User: The target is an HPr family phosphocarrier protein from a Eubacteriaceae bacterium.

Target sequence: MIQQKTRVGVEGGLHGKVASALVELASKCKSEIHIQKEHATINAKSIIGVMILNVKEGDEVLVQIDGIDEAKAMSSILSLLSGEDEVN

Starting minibinder: GEEEREEIEELKRIIRKIMKEIDKAEEGEEEEALVYVLFYKYYRFFERIDRLYQRLMERGELSEELDELLDLFFLLVEKMFRLKERVERRRRRQ

In silico complex, binder last:
């Protein structure tokens, strides 16, 4: 298991299509992926969990990944959360 | 296809009803009870949306109708958090 704190750089936060993109990315990973904001932790493979976490741009979150592909998954998740993995 | 579209429309109706309940809730005990219900008791309803999304994503059938449902759910989530903040602010003043 690996963990990384990051600040969300996605304009508008994890809403709508960005939330959907995160869930699709997480669902392709073999590892378990959780995101924690303050005292709430949710499964990143759940669209409802991602949306109800109510992450806004500038929020700090803890990404927790456990599995055989955890290093690759962490790189991909952090890239998306920073706003670098947006479609162009 | 049509079965999923009908489920999407039903879920939209339910979300709209919930948002109306939030808008109508009187300050005090009604709002506090509604926060409890929305954040701690409606898990099964939210699970329906999650399972529908997973099925459509796995089948490559993500659609504009599903996007509309998720947009509407996002508005519900915003209302839920505004309500929770109002309840918490009132408690600090007491």

How does this design sit on the target?

Reply: It binds through its second and third helices in the model. All structures and binding effects here are computed, not measured, and may be mistaken.

The binder's Phe46, Ile49, Leu70, Phe73 and Phe74 cover a mostly hydrophobic target patch of Ile47, Ile48, Met51 and Ile52, with Phe74 also reaching His15 and Phe81 touching Asn54. Along a neighbouring target helix, the binder's Tyr53 hydrogen-bonds to Ser20, and its Met57 rests on Val23 and Glu24. The binder's Asp50 and Gln54 form hydrogen bonds with the target's Lys45 to Ile47 stretch.

User: Would swapping the binder's phenylalanine 73 to lysine tighten or loosen the grip on the target?

Reply: Loosen it greatly, the predictions say. Phe73, on helix 3, lies against the target's Ile48 and Met51, and with lysine no reliable pose emerges. Burying a charge against these greasy side chains is probably too costly. The starting design remains the current lead.

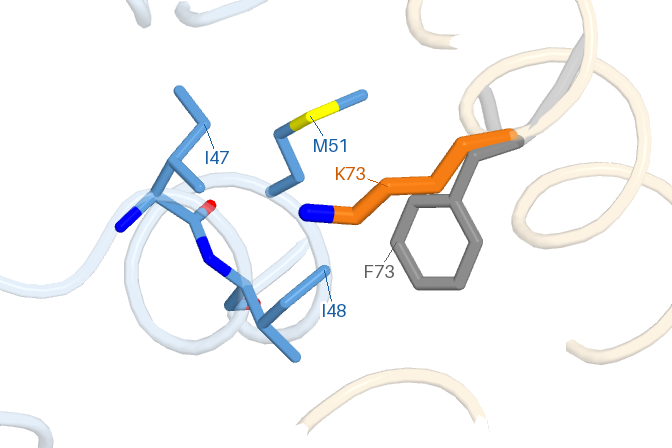
Phenylalanine 73 to lysine, laid onto the earlier pose near the target's Ile47, Ile48 and Met51, with the old side chain gray, the new one orange and target residues blue. Throughout, dashed lines are the polar contacts of just the one model drawn; some don't hold up in repeat predictions, and the text doesn't count them.

User: Evaluate glutamate 3 to alanine: better binder, worse binder, or equivalent?

Reply: Predicted to be about equivalent. Neither residue at this helix 1 position makes lasting contact with the target, so the swap is not kept.

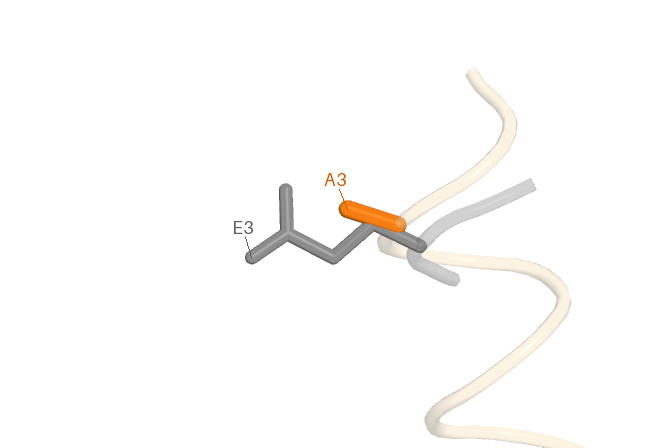
Glutamate 3 to alanine, with no target residue close enough to draw.

User: I need a short answer: what is the expected effect of methionine 57 to tyrosine on binding?

Reply: Expected to diminish it severely. Met57, on helix 2, fits against the target's Val23 and Glu24, whereas the tyrosine candidate cannot be placed with confidence. A broad, rigid ring may not fit where a flexible chain does. Methionine stays.

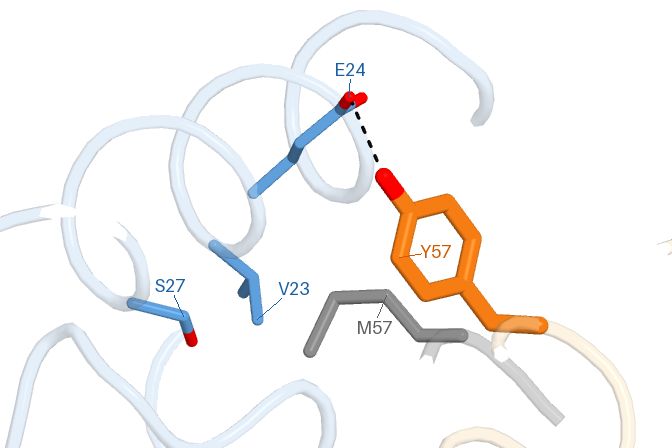
Methionine 57 to tyrosine, beside the target's Val23, Glu24 and Ser27.

User: Would phenylalanine 74 to isoleucine hurt how this binder sticks?

Reply: Yes, it's predicted to hurt. Phe74, on helix 3, touches the target's His15 and Met51, but isoleucine reaches only Met51. The binder's Tyr53 also loses a hydrogen bond to the target's Ser20, and its Leu70 leaves Ile47. The branched side chain may disturb how the binder seats, and it is dropped.

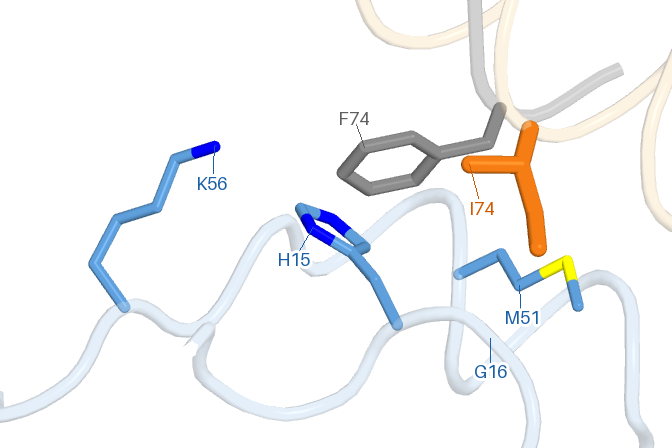
Phenylalanine 74 to isoleucine, near the target's His15, Gly16, Met51 and Lys56.

User: Does aspartate 67 to phenylalanine improve complementarity at the interface?

Reply: Yes, predicted binding improves greatly. Asp67, on helix 3, has no stable contact, while the ring lies on the target's Lys17 and Ser20. Lysine's long hydrocarbon stem can make a good surface for a ring.

Nearby, the binder's Leu62 meets the target's Glu24, its Leu70 meets Gly16, and its Glu64 forms a salt bridge with Lys17. The binder's Asp50 lets go of Ser46 and its Phe46 eases off Ile48, but the wider hold apparently outweighs this. The candidate becomes the current lead.

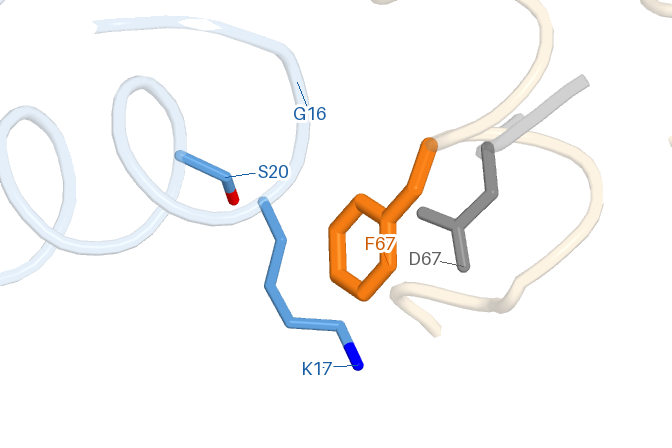
Aspartate 67 to phenylalanine, by the target's Gly16, Lys17 and Ser20.

User: Is binding enhanced by the variant with phenylalanine 74 to glycine and phenylalanine 81 to serine?

Reply: Yes, enhanced in the prediction. In the current lead, Phe74 touches the target's Leu14, His15, Met51, Asn54 and Lys56, its backbone hydrogen-bonding to Asn54, while Phe81, further along helix 3, rests on Ile52. Gly74 only grazes Met51, Ser81 has no lasting contact, and the binder's Asp71 loses its hydrogen bond to His15.

These losses don't explain the gain. Removing bulk might let the helix settle better, but neither swap can be credited alone. Both enter the current lead.

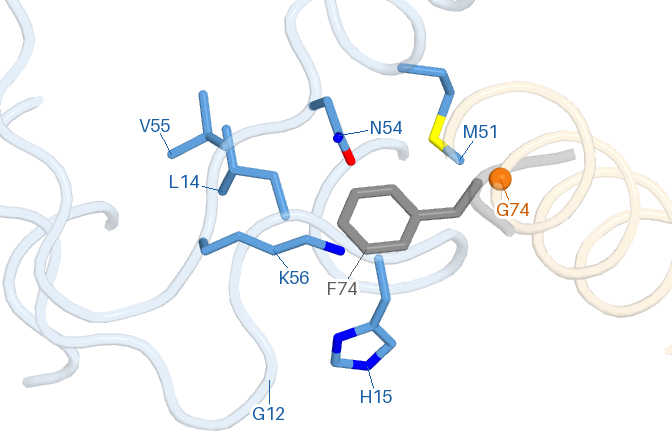
Phenylalanine 74 to glycine, with target residues including Leu14, His15, Met51, Asn54 and Lys56.

User: Would lysine 20 to alanine on the binder tighten or loosen the grip?

Reply: Neither, likely, going by the model. This helix 1 position doesn't engage the target with either side chain, and the lysine stays.

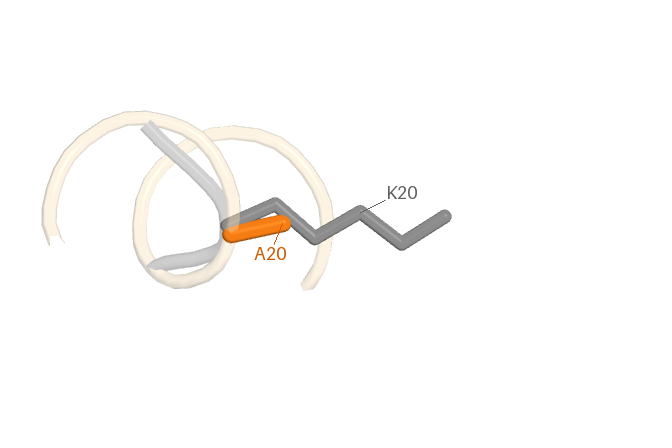
Lysine 20 to alanine, with no target residue near enough to show.

User: Evaluate phenylalanine 46 to tyrosine with phenylalanine 67 to tryptophan: better, worse, or equivalent?

Reply: Roughly equivalent, as computed. On helix 2, Phe46 only brushes the target's Ile48 and Ile52, and tyrosine brushes just Ile48. Trp67 keeps the contact with the target's Lys17, adds Gly16 and hydrogen-bonds to Ser20. The site seems to accept a larger ring, although the paired swaps could mask each other. Neither is kept.

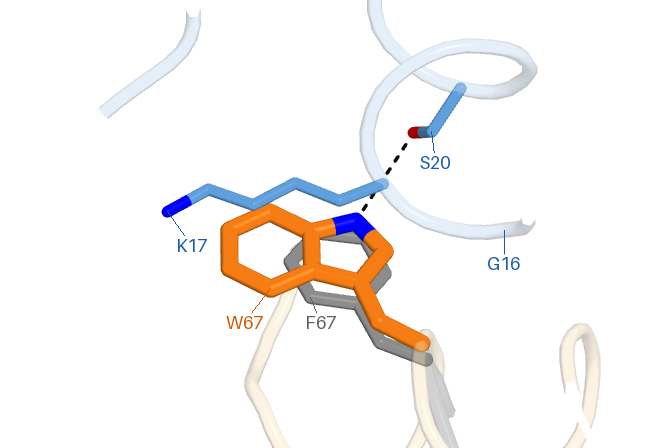
Phenylalanine 67 to tryptophan, against the target's Gly16, Lys17 and Ser20.

User: Briefly, what is the expected effect of phenylalanine 67 to alanine?

Reply: Expected to diminish binding sharply. Alanine cannot reach the target's Lys17 and Ser20, and the binder's Leu70 and Asp71 both lose hold of Gly16. The binder's Asp50 gains contacts with Ser46 and Ile47, and its Ser81 bonds to Asn54, without making up the loss. The ring appears to anchor this edge of the interface, and it stays.

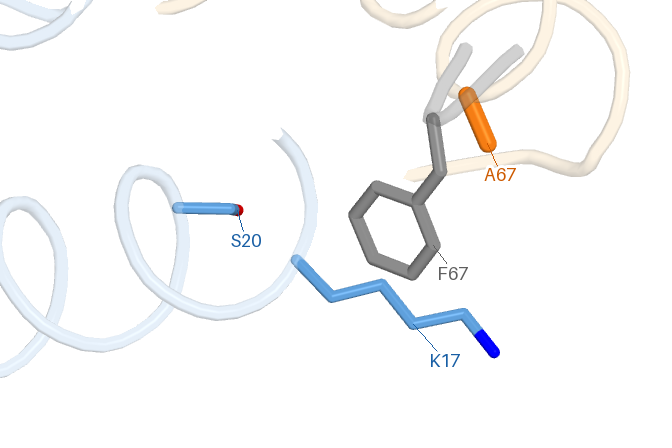
Phenylalanine 67 to alanine, opposite the target's Lys17 and Ser20.

User: Would methionine 57 to alanine plus phenylalanine 67 to lysine hurt binding?

Reply: Yes, it's predicted to hurt badly. Ala57 gives up methionine's contacts with the target's Val23, Glu24 and Ser27. Lys67 gives up Lys17 and Ser20, perhaps partly because like charges repel. The binder's Tyr53 and Gln54 each lose a hydrogen bond and its Leu70 leaves Gly16, though its Asp50 gains contacts. The blame can't be divided between the swaps, and both are dropped.

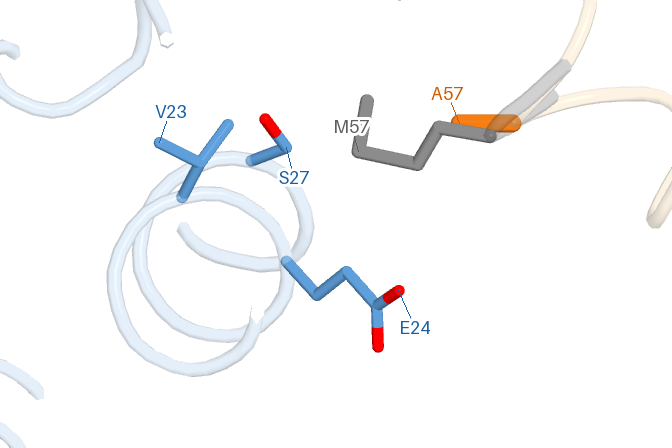
Methionine 57 to alanine, facing the target's Val23, Glu24 and Ser27.

User: Does phenylalanine 67 to tyrosine with leucine 70 to valine improve complementarity?

Reply: No, modelled binding worsens greatly. Tyr67 keeps the target's Ser20 but loses Lys17. One turn along helix 3, the shorter Val70 keeps Ile47 but loses Gly16. Either loss could loosen the hold on that target helix, so the current lead stands.

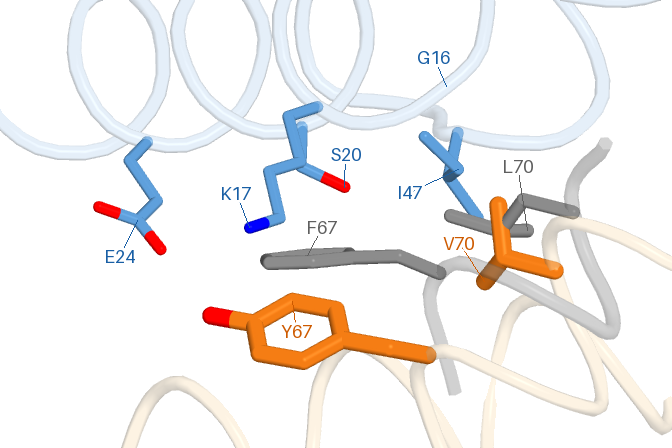
Leucine 70 to valine and phenylalanine 67 to tyrosine, near the target's Gly16, Lys17, Ser20, Glu24 and Ile47.

User: Is binding enhanced by the leucine 70 to methionine variant?

Reply: No, it's predicted to be diminished. Methionine keeps leucine's contacts with the target's Gly16 and Ile47 and adds Met51, but the binder's Asp71 loses its hydrogen bond to the Gly16 backbone. Leucine's shape may seat this stretch better than a longer chain does, and it is retained.

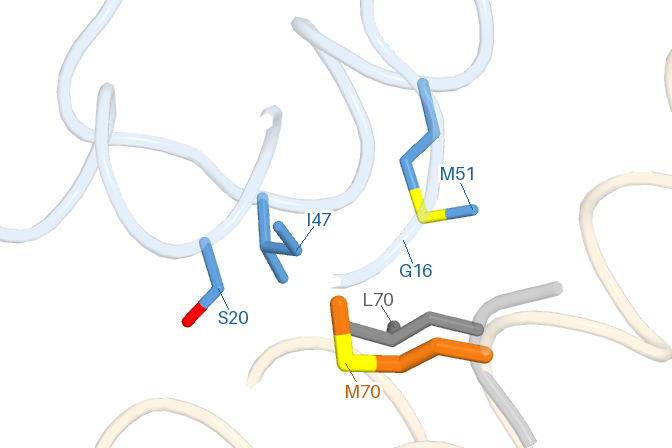
Leucine 70 to methionine, among the target's Gly16, Ser20, Ile47 and Met51.

User: Would aspartate 50 to glutamate tighten or loosen the grip?

Reply: Tighten it, according to the model. In the current lead, Asp50 on helix 2 only leans on the target's Ile48. Glutamate keeps that contact, lies against Ser46, and hydrogen-bonds to Ser46 and the backbone of Ile47 and Ile48. Those backbone groups begin a helix, where free NH groups welcome a negative charge, and the extra carbon probably brings the carboxylate within reach. This candidate is now the current lead.

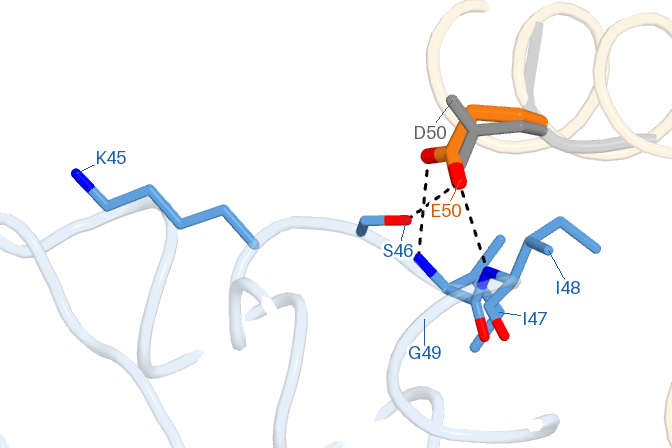
Aspartate 50 to glutamate, beside the target's Lys45, Ser46, Ile47, Ile48 and Gly49.

User: Evaluate leucine 66 to methionine: better, worse, or equivalent?

Reply: Equivalent, by the prediction. Neither side chain at this helix 3 position holds the target. A salt bridge from the binder's Glu64 to the target's Lys17 shows up again, with no evident benefit, and the swap is set aside.

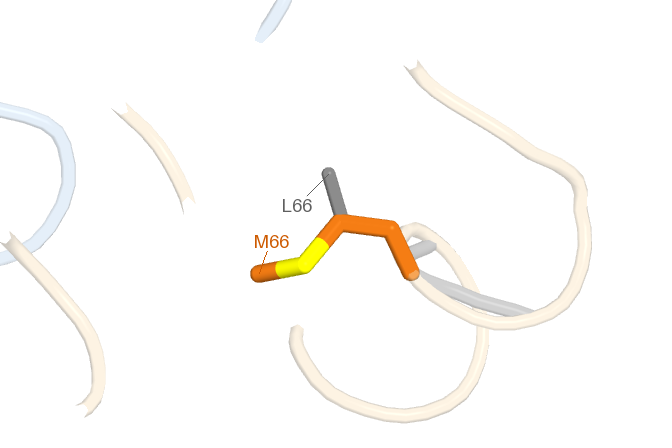
Leucine 66 to methionine, with no target residue within drawing range.

User: In short, what is the expected effect of lysine 84 to leucine?

Reply: Expected to have essentially no effect. This position, late in helix 3, makes no lasting target contact either way, so a greasier side chain has nothing to cover. The current lead is unchanged.

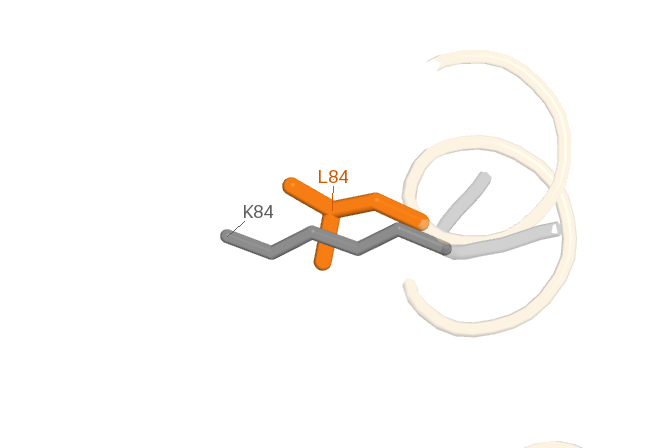
Lysine 84 to leucine, with no target residue close enough to appear.

User: Would leucine 70 to arginine hurt how the binder sticks?

Reply: Yes, it's predicted to hurt. Arginine still touches the target's Gly16, reaches Met51 and hydrogen-bonds to Ser20, but leaves Ile47. The binder's Tyr53 also loses its bond to the Ser20 backbone and its packing against Ser20 and Val23. The long, charged chain seems to unsettle that tyrosine, so leucine stays.

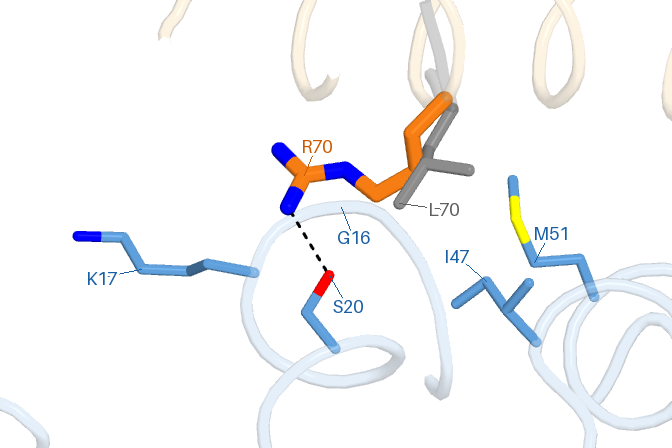
Leucine 70 to arginine, near the target's Gly16, Lys17, Ser20, Ile47 and Met51.

User: Does arginine 55 to lysine with methionine 57 to leucine improve complementarity?

Reply: No, predicted binding is about unchanged. Position 55, on helix 2, stays clear of the target. Leu57 keeps the target's Glu24 but loses Val23 and Ser27, and the binder's Leu62 comes off Glu24. A medium-sized aliphatic chain appears sufficient at 57 despite those losses. Neither swap is adopted.

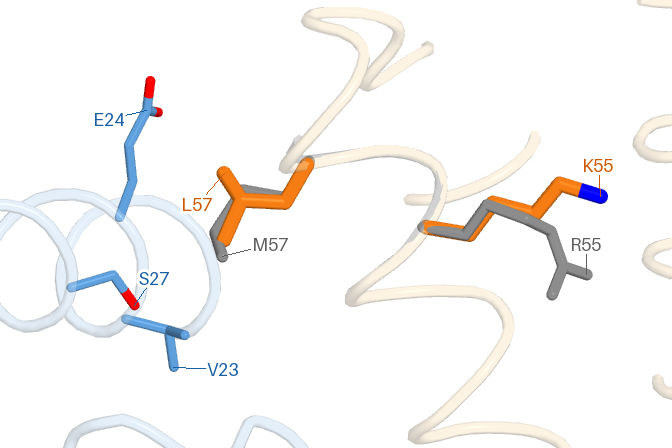
Methionine 57 to leucine and arginine 55 to lysine, with the target's Val23, Glu24 and Ser27.

User: Which design is best overall?

Reply: The one combining aspartate 67 to phenylalanine, phenylalanine 74 to glycine, phenylalanine 81 to serine and aspartate 50 to glutamate. It is predicted to bind far better than the start, with a confidently modelled interface.

Final sequence: GEEEREEIEELKRIIRKIMKEIDKAEEGEEEEALVYVLFYKYYRFFERIERLYQRLMERGELSEELFELLDLFGLLVEKMSRLKERVERRRRRQ

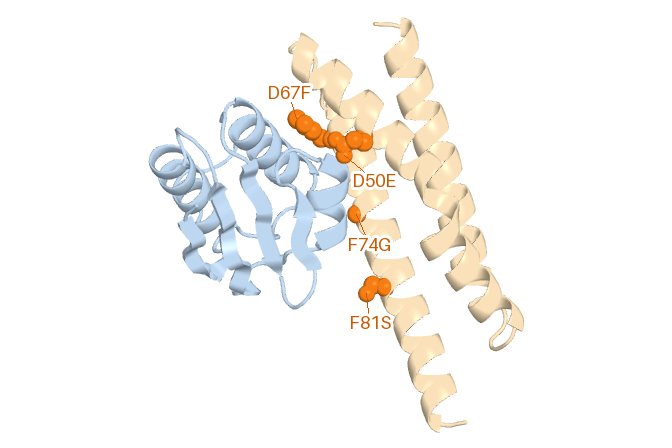
The whole final complex, with the target pale blue, the binder pale orange and side chains that differ from the start as orange spheres.

User: What does this target want from a binder?

Reply: The predictions favor hydrophobic cover for the target's Ile47, Ile48, Met51 and Ile52, supplied by the binder's Ile49, Leu70, Phe73 and Val77. Along the target helix from Gly16 to Ser27, they favor phenylalanine, or possibly tryptophan, at binder position 67, and methionine or leucine at 57, with Tyr53 bonding to Ser20.

For polar contacts, they favor glutamate at binder position 50, reaching the target's Ser46 and the backbone just beyond. The binder's Gln54 and Asp71 also bond to target backbone, at Lys45 and Gly16, and its Glu78 pairs with Lys56. Small residues at binder positions 74 and 81 are favored as a pair.

The swaps to avoid are lysine at 73, tyrosine at 57, isoleucine at 74, methionine or arginine at 70, and any that strip the ring from 67. Swaps at positions that don't touch the target, before or after, make little predicted difference.